# Shaping a nanobody against a LytTR family regulator

A loop glycine, with an arginine close on either side, marks this site on a LytTR family transcriptional regulator from Prevotella sp. P2-180. The structures and outcomes here come from a computer model and, though plausible, are unverified by experiment.

The target, possibly one domain of the protein: MQTNISFSTYNEMYIVDCEKVIYLEADDHYTHVHYLTGAHFMVPFGLSEVMSSVDNVLSNDSFLLRLGRKYVVNLRAVFHVNTVKQVLVLSDNHGNSYSLNLPKATLRQLIDIMSEKTAHRQV

The starting nanobody: QVQLVESGGGLVQAGDSLRLSCAASGLTFRYYTMGWFRQAPGREREFVASILLNGKTKYGTDSVKGRFAISRDNAKNTMYLQMNSLKPEDTAVYYCAADYITDSPEDYDYWGQGTQVTVSS

Folding the sequences together gives this model.
Amino acid sequence: MQTNISFSTYNEMYIVDCEKVIYLEADDHYTHVHYLTGAHFMVPFGLSEVMSSVDNVLSNDSFLLRLGRKYVVNLRAVFHVNTVKQVLVLSDNHGNSYSLNLPKATLRQLIDIMSEKTAHRQV
Amino acid sequence: QVQLVESGGGLVQAGDSLRLSCAASGLTFRYYTMGWFRQAPGREREFVASILLNGKTKYGTDSVKGRFAISRDNAKNTMYLQMNSLKPEDTAVYYCAADYITDSPEDYDYWGQGTQVTVSS
């Protein structure tokens, strides 16, 4: 149990394993949690509050990146970034894919981050 | 716990230079847009400069263009503001701020406590 974050209300506790997250999605005061396993659930905490907990646990070398107001994504799952079509495709090792719509400028910054983290070749 | 800590402020004379630093901890620094703001007594907080994670910069008013330079060192988790040709109107508390990557970083999530810069004539 390396990277769990937890949230409590008066009667409930939510435990999220950051290692299992493929992406998080904001929904007003709630956050949708999407796991690499295909599990999907909501926590009654906004994305900024959830990301603050992620930052505390993952600290200086996070594999989870906040992209705009709407998403936090697992960088290890990034398959394809298309700035013209404004689409980010996430993929797992199990044949599932997830397409997220993001602004062009946000995706350009993601490309810059990914170029630093990977064996990168530009043609 | 995310912390942003400014340093490098002080009392200087008009025409002098200062370099402000903002040391960040508790976050993955290279994933954030960083910014400097300032607030003089009795005035509203003013945007000074910002720097995206890819190094692109934006400056606030005409009064800071050409005199101030923002930079970042991702290896040291530190942002800088080089302030040249300082004027008495630059006197303010200077704040470091951080926000997630976005097209329009208008509201910053994290703020430092500020460092005082005083420029005497």

Numbering runs sequentially along each chain, without an antibody scheme. The binder's CDR1 lies along the target's Ser59 to Ser62 loop, while CDR3 meets that glycine, Gly68, and a nearby helix. Each trial changes the binder and is compared with the reference, the best design so far.

## Leu27 to Ile, Tyr110 to Ala

How do Leu27 to Ile and Tyr110 to Ala change affinity? They probably lower it sharply, and the model cannot place the binder reliably. Both original residues only graze the target, Leu27 from CDR1 and Tyr110 from CDR3. Such light contacts explain little, though either side chain may support its own loop.

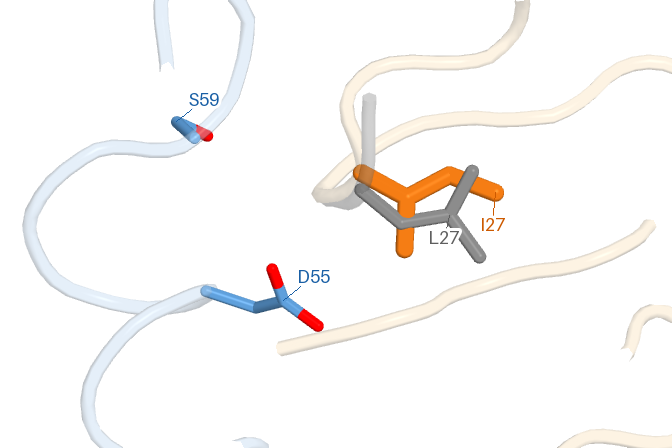
Leu27 to Ile near target Asp55 and Ser59, with the old side chain gray, the new one orange and the target blue. Throughout, dashed lines are the polar contacts of just the one model drawn; the text counts only contacts that most of the models share.

## Tyr100 to Arg, Ile101 to Arg

With Tyr100 and Ile101 both changed to Arg, does the binder hold on as well? No, its predicted grip is far weaker, with no dependable pose. Binder Tyr100 rests against target Arg66, Gly68 and Arg69, while Ile101 touches Leu65 and Leu67 and bonds to Gly68, backbone to backbone. Positive charges plausibly suit neither the arginines nor the leucines.

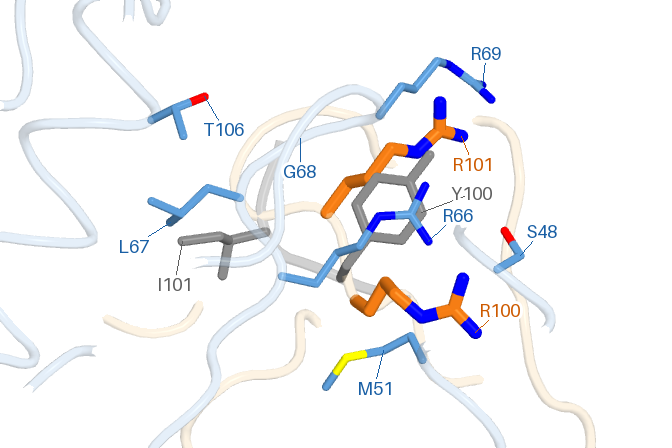
Both arginine changes, laid onto the earlier pose near target Arg66, Leu67 and Arg69.

## Thr102 to Ser, Asp109 to Gln

Is Thr102 to Ser with Asp109 to Gln worth pursuing? Yes, it is predicted to bind better and becomes the reference. Both CDR3 positions previously just brushed the target. Now binder Ser102 makes a backbone hydrogen bond to target Gln109, and the binder's own Gln109 reaches the backbone of target Ser48. Either bond could contribute.

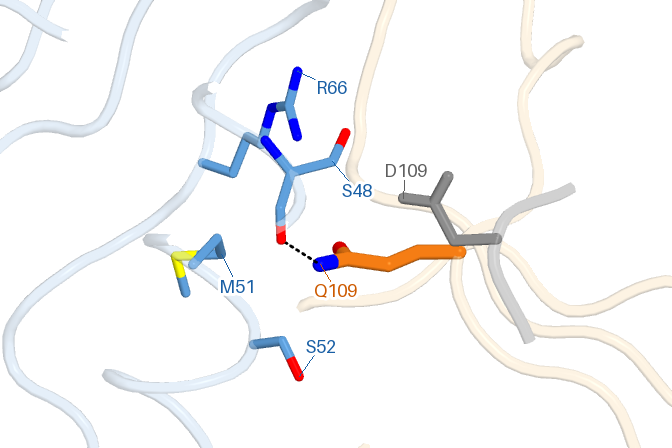
Asp109 to Gln near target Ser48 and Arg66.

## Gly26 to Asn, Leu53 to Thr, Pro105 to Glu

Are Gly26 to Asn, Leu53 to Thr and Pro105 to Glu good or bad for binding? Good, the model says, and all three carry forward. Where binder Gly26 hardly touched, Asn26 hydrogen-bonds to target Ser59 and, through backbone, Asn60. In CDR2, the smaller Thr53 keeps target Ile113 but gives up Asp112. Binder position 105 has no lasting contact either way. The credit cannot be divided.

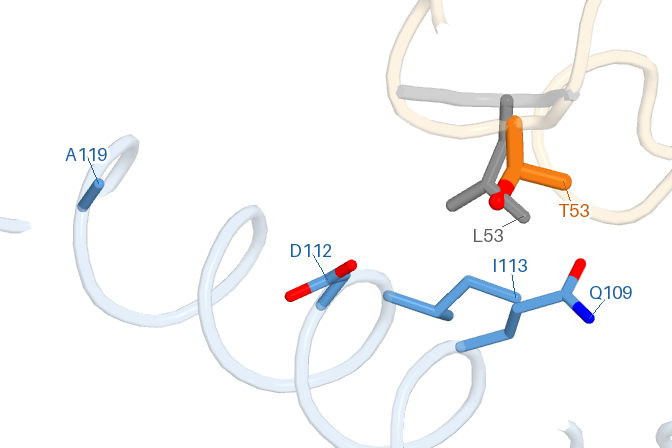
Leu53 to Thr near target Asp112 and Ile113.

## Thr53 to Ile, Ile101 to Glu

Do Thr53 to Ile and Ile101 to Glu raise, lower or preserve binding? They lower predicted binding greatly, leaving the pose uncertain. Both original residues touch target Ile113, and Ile101 also meets Leu67. Burying a carboxylate among these nonpolar groups is likely costly, although Ile53 may share the blame.

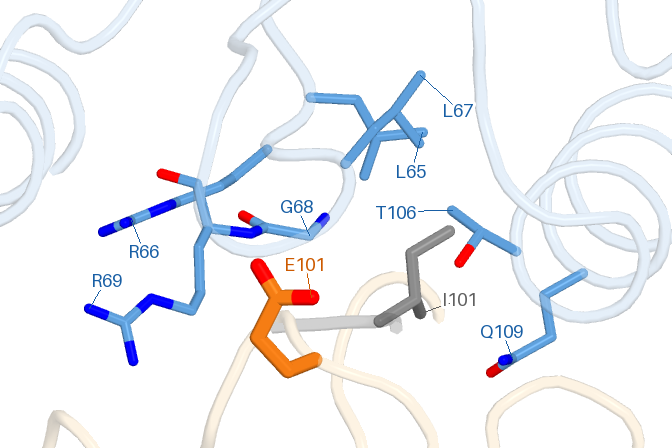
Ile101 to Glu, laid onto the earlier pose near target Leu65, Leu67 and Gly68.

## Arg30 to Ser, Leu52 to Tyr, Asp99 to Ser

What do Arg30 to Ser, Leu52 to Tyr and Asp99 to Ser do to affinity? Probably little, so the reference stays. Shortening binder Arg30 removes a hydrogen bond to target Ile113's backbone, but also a like-charge encounter with Lys117, and these may cancel. Binder position 52 still only skims the target, and 99 remains out of steady contact.

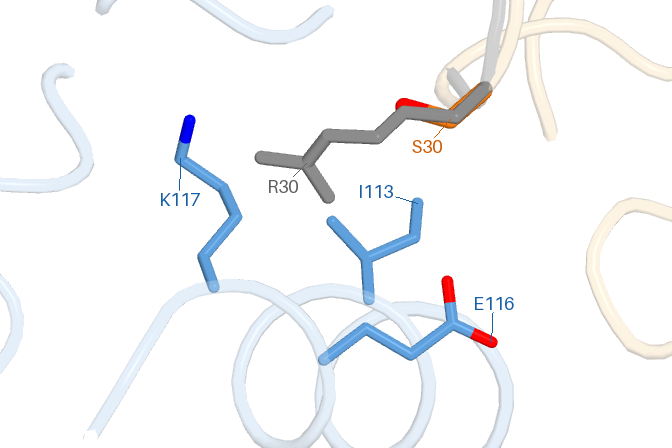
Arg30 to Ser near target Ile113, Glu116 and Lys117.

## Lys56 to Arg, Asp99 to Ser

Does the binder hold on as well after Lys56 to Arg and Asp99 to Ser? Yes, even better by prediction, making this the reference. Neither the CDR2 nor the CDR3 position touches the target steadily, before or after, so contacts do not explain the gain.

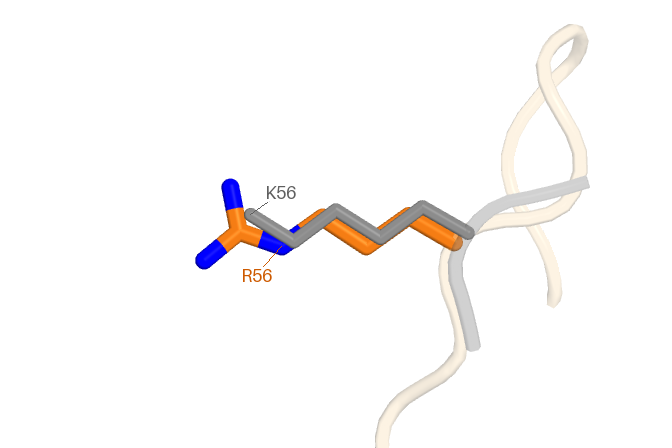
Lys56 to Arg, with no target residue close enough to draw.

## Tyr32 to Arg, Tyr100 to Lys

Is Tyr32 to Arg with Tyr100 to Lys worth pursuing? No, modelled binding is far worse, and no clear pose emerges. Binder Tyr32 hydrogen-bonds to target Asp55. An arginine might pair with that acid, but Lys100 would swap a ring for a positive charge beside target Arg66 and Arg69, a plausible source of trouble.

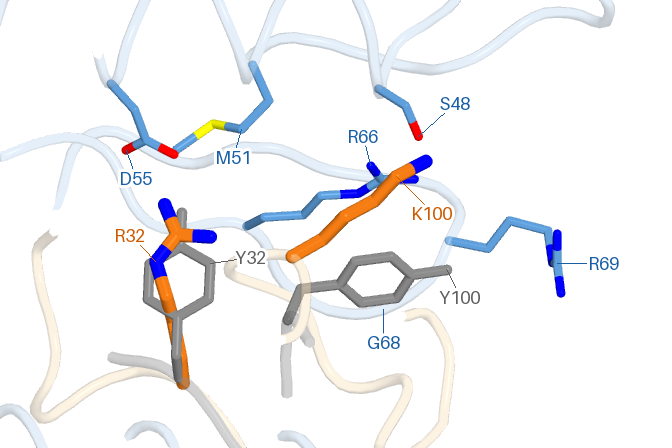
Tyr32 to Arg and Tyr100 to Lys, laid onto the earlier pose near target Asp55, Arg66 and Arg69.

## Thr28 to Arg, Tyr31 to Met

Good or bad for binding: Thr28 to Arg with Tyr31 to Met? Very bad, by prediction. Binder Thr28 hydrogen-bonds along the target backbone from Ser59 to Ser62, whereas Arg28 merely leans on Asn60. Binder Tyr31 covers target Ser62, Leu65, Leu75 and Ile113, but Met31 keeps only Leu65. Neighboring bonds disappear too, suggesting that CDR1 loosens.

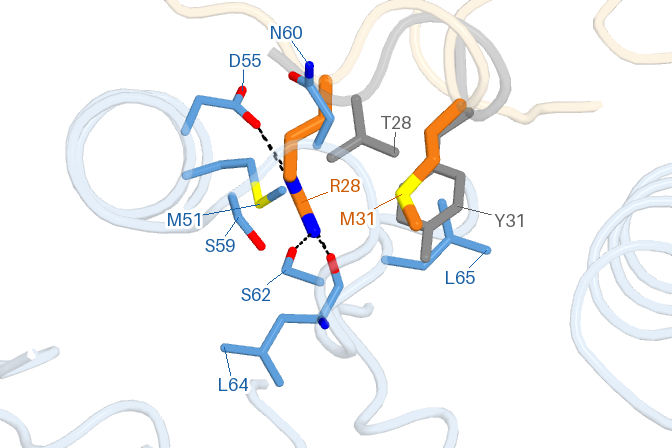
Thr28 to Arg and Tyr31 to Met near target Asn60, Ser62 and Leu65.

## Glu105 to Pro, Gln109 to Arg

Is binding raised, lowered or preserved by Glu105 to Pro and Gln109 to Arg? It is expected to fall steeply. Binder Arg109 still bonds to target Ser48, but brings its charge near Arg66, and binder Ser102 loses its backbone bond. Repulsion is a reasonable suspect, though the restored proline, still without steady contact, could alter the loop.

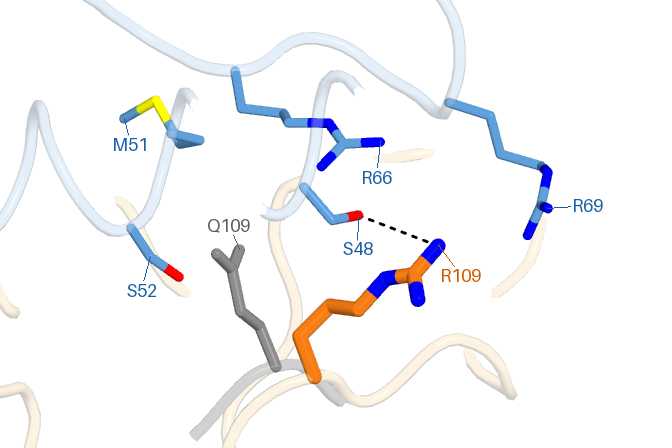
Gln109 to Arg near target Ser48, Arg66 and Arg69.

## Asp103 to Glu, Tyr110 to Trp

How does affinity respond to Asp103 to Glu and Tyr110 to Trp? It probably drops a long way. Binder Glu103 touches target Pro103 and Ala105 but loses the backbone bond to Thr106. Binder Trp110 rests on target Ser52, abandoning the tyrosine's hydrogen bond to Asp55. CDR1 also sheds bonds, so the added bulk may shift the whole binder.

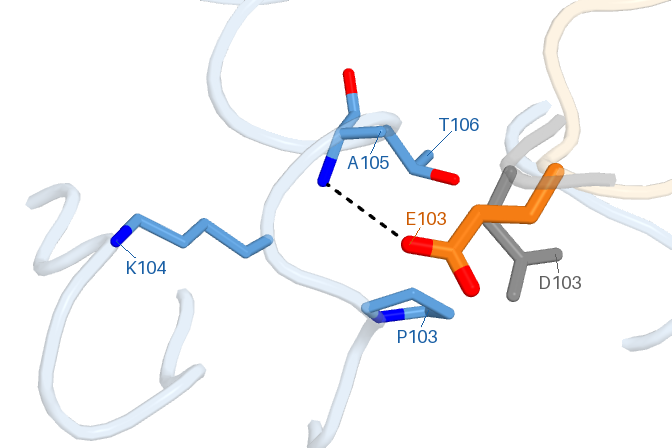
Asp103 to Glu near target Pro103, Ala105 and Thr106.

## Thr28 to Leu, Thr53 to Ile

Does the grip survive Thr28 to Leu and Thr53 to Ile? The model expects it to be much weaker. Binder Ile53 adds contact with target Gln109, but Leu28 lies against Asn60 and Ser62 without threonine's hydrogen bonds, and binder Asn26 and Leu27 lose theirs. As with Arg28, the missing small hydroxyl side chain may be the problem, though Ile53 is not cleared.

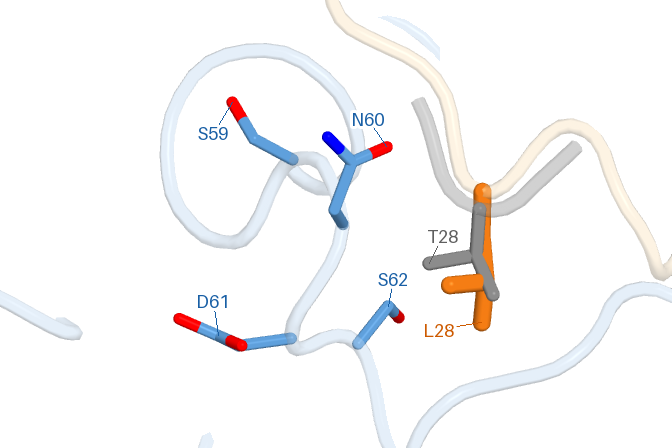
Thr28 to Leu beside the target's Ser59 to Ser62 loop.

## Tyr100 to Glu, Ser102 to Thr

Is Tyr100 to Glu with Ser102 to Thr worth pursuing? No, computed binding is far poorer, without a trustworthy pose. An acid might seem to suit target Arg66 and Arg69, yet both charges have now fared badly at binder position 100, hinting that the ring itself matters. Thr102, which earlier lacked serine's bond to target Gln109, may contribute.

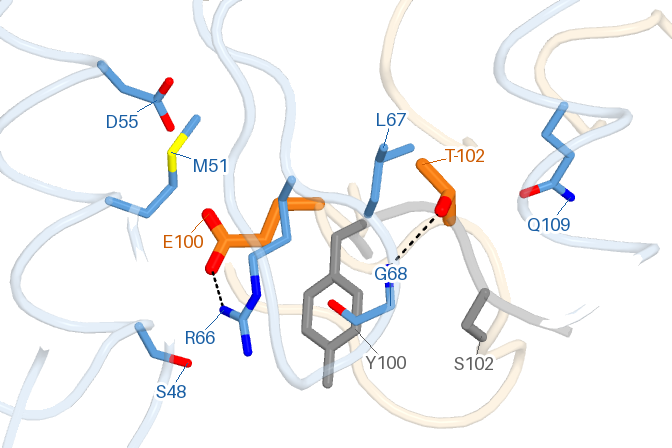
Tyr100 to Glu and Ser102 to Thr, laid onto the earlier pose near target Arg66, Gly68 and Gln109.

## Leu27 to Phe, Asp103 to Asn

Are Leu27 to Phe and Asp103 to Asn good or bad? Neither, as predicted binding hardly moves and the reference stands. Binder Phe27 keeps the backbone bond to target Asn60 and adds contact with Asp55, while Asn26 loses its bond to target Ser59. Binder Asn103 retains aspartate's contacts with target Pro103 and Thr106, suggesting that size matters more than charge.

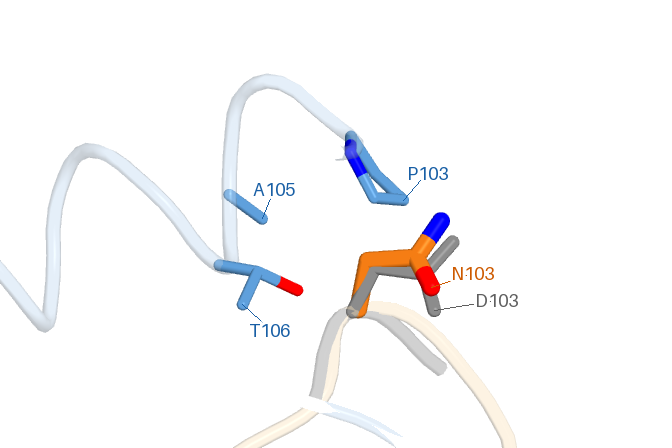
Asp103 to Asn near target Pro103 and Thr106.

## Asn26 to Gly, Tyr31 to Arg

Do Asn26 to Gly and Tyr31 to Arg raise, lower or preserve binding? They lower it severely in the model, which settles on no pose. Glycine removes the side chain that bonds to target Ser59. Arginine replaces the ring against target Leu65, Leu75 and Ile113, a nonpolar patch likely to resist charge.

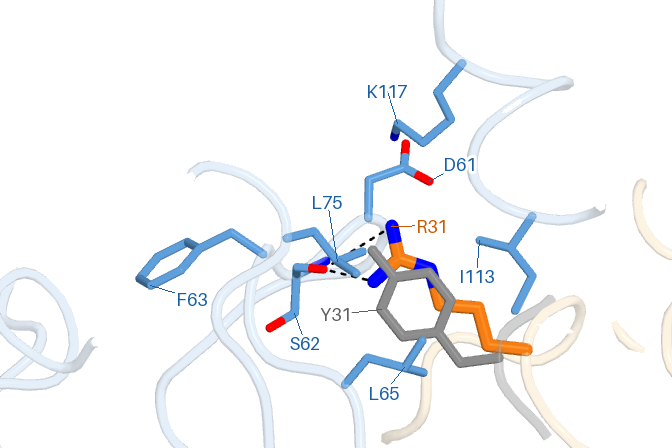
Tyr31 to Arg near target Leu65, Leu75 and Ile113.

## Asn26 to Gly, Tyr31 to Phe

How do Asn26 to Gly and Tyr31 to Phe change affinity? They probably leave it about the same, so the reference is kept. Binder Gly26 gives up the bonds to target Ser59 and Asn60. Binder Phe31 loses the hydroxyl's bond to target Ser62 but covers the same patch as tyrosine. Only position 31 differs from the previous trial, which pins that collapse on replacing the ring with arginine.

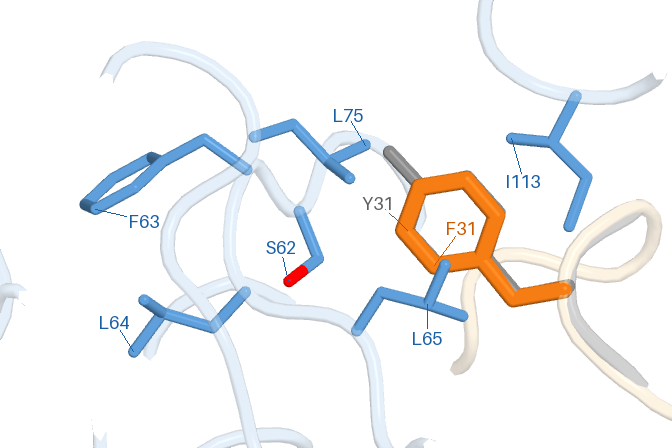
Tyr31 to Phe near target Ser62, Leu65, Leu75 and Ile113.

## What this target wants

The best design combines Gly26 to Asn, Leu53 to Thr, Lys56 to Arg, Asp99 to Ser, Thr102 to Ser, Pro105 to Glu and Asp109 to Gln. It is predicted to bind far better than the start, with a confidently modelled interface.

Its sequence: QVQLVESGGGLVQAGDSLRLSCAASNLTFRYYTMGWFRQAPGREREFVASILTNGRTKYGTDSVKGRFAISRDNAKNTMYLQMNSLKPEDTAVYYCAASYISDSEEDYQYWGQGTQVTVSS

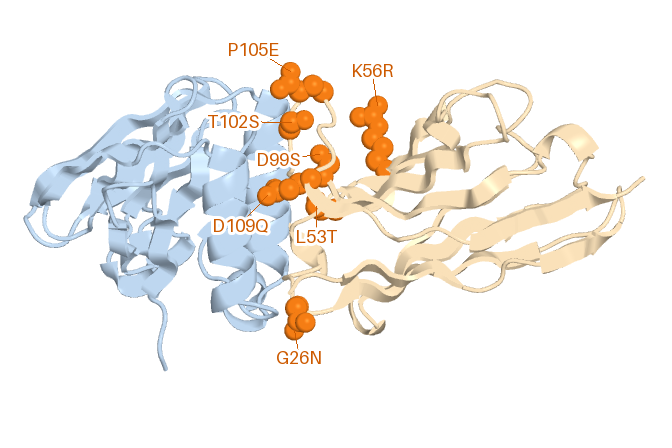
The final complex, with the target pale blue, the binder pale orange and side chains that differ from the start as orange spheres.

In CDR1, the predictions favor a small hydroxyl side chain at binder position 28, facing the target's loop backbone, and an aromatic ring at 31, over its nonpolar patch. In CDR3, they favor Tyr100 against the target's arginines, hydrophobic Ile101 by its Leu67, Ser102, a short Asp or Asn at 103 and neutral Gln at 109. Binder Tyr32 and Tyr110 both bond to target Asp55 and look worth keeping.

The predictions disfavor charge at binder positions 31, 100 and 101, more positive charge near target Arg66, and longer side chains at binder positions 28 and 103. Since the changes came in groups, most of these preferences remain inferences.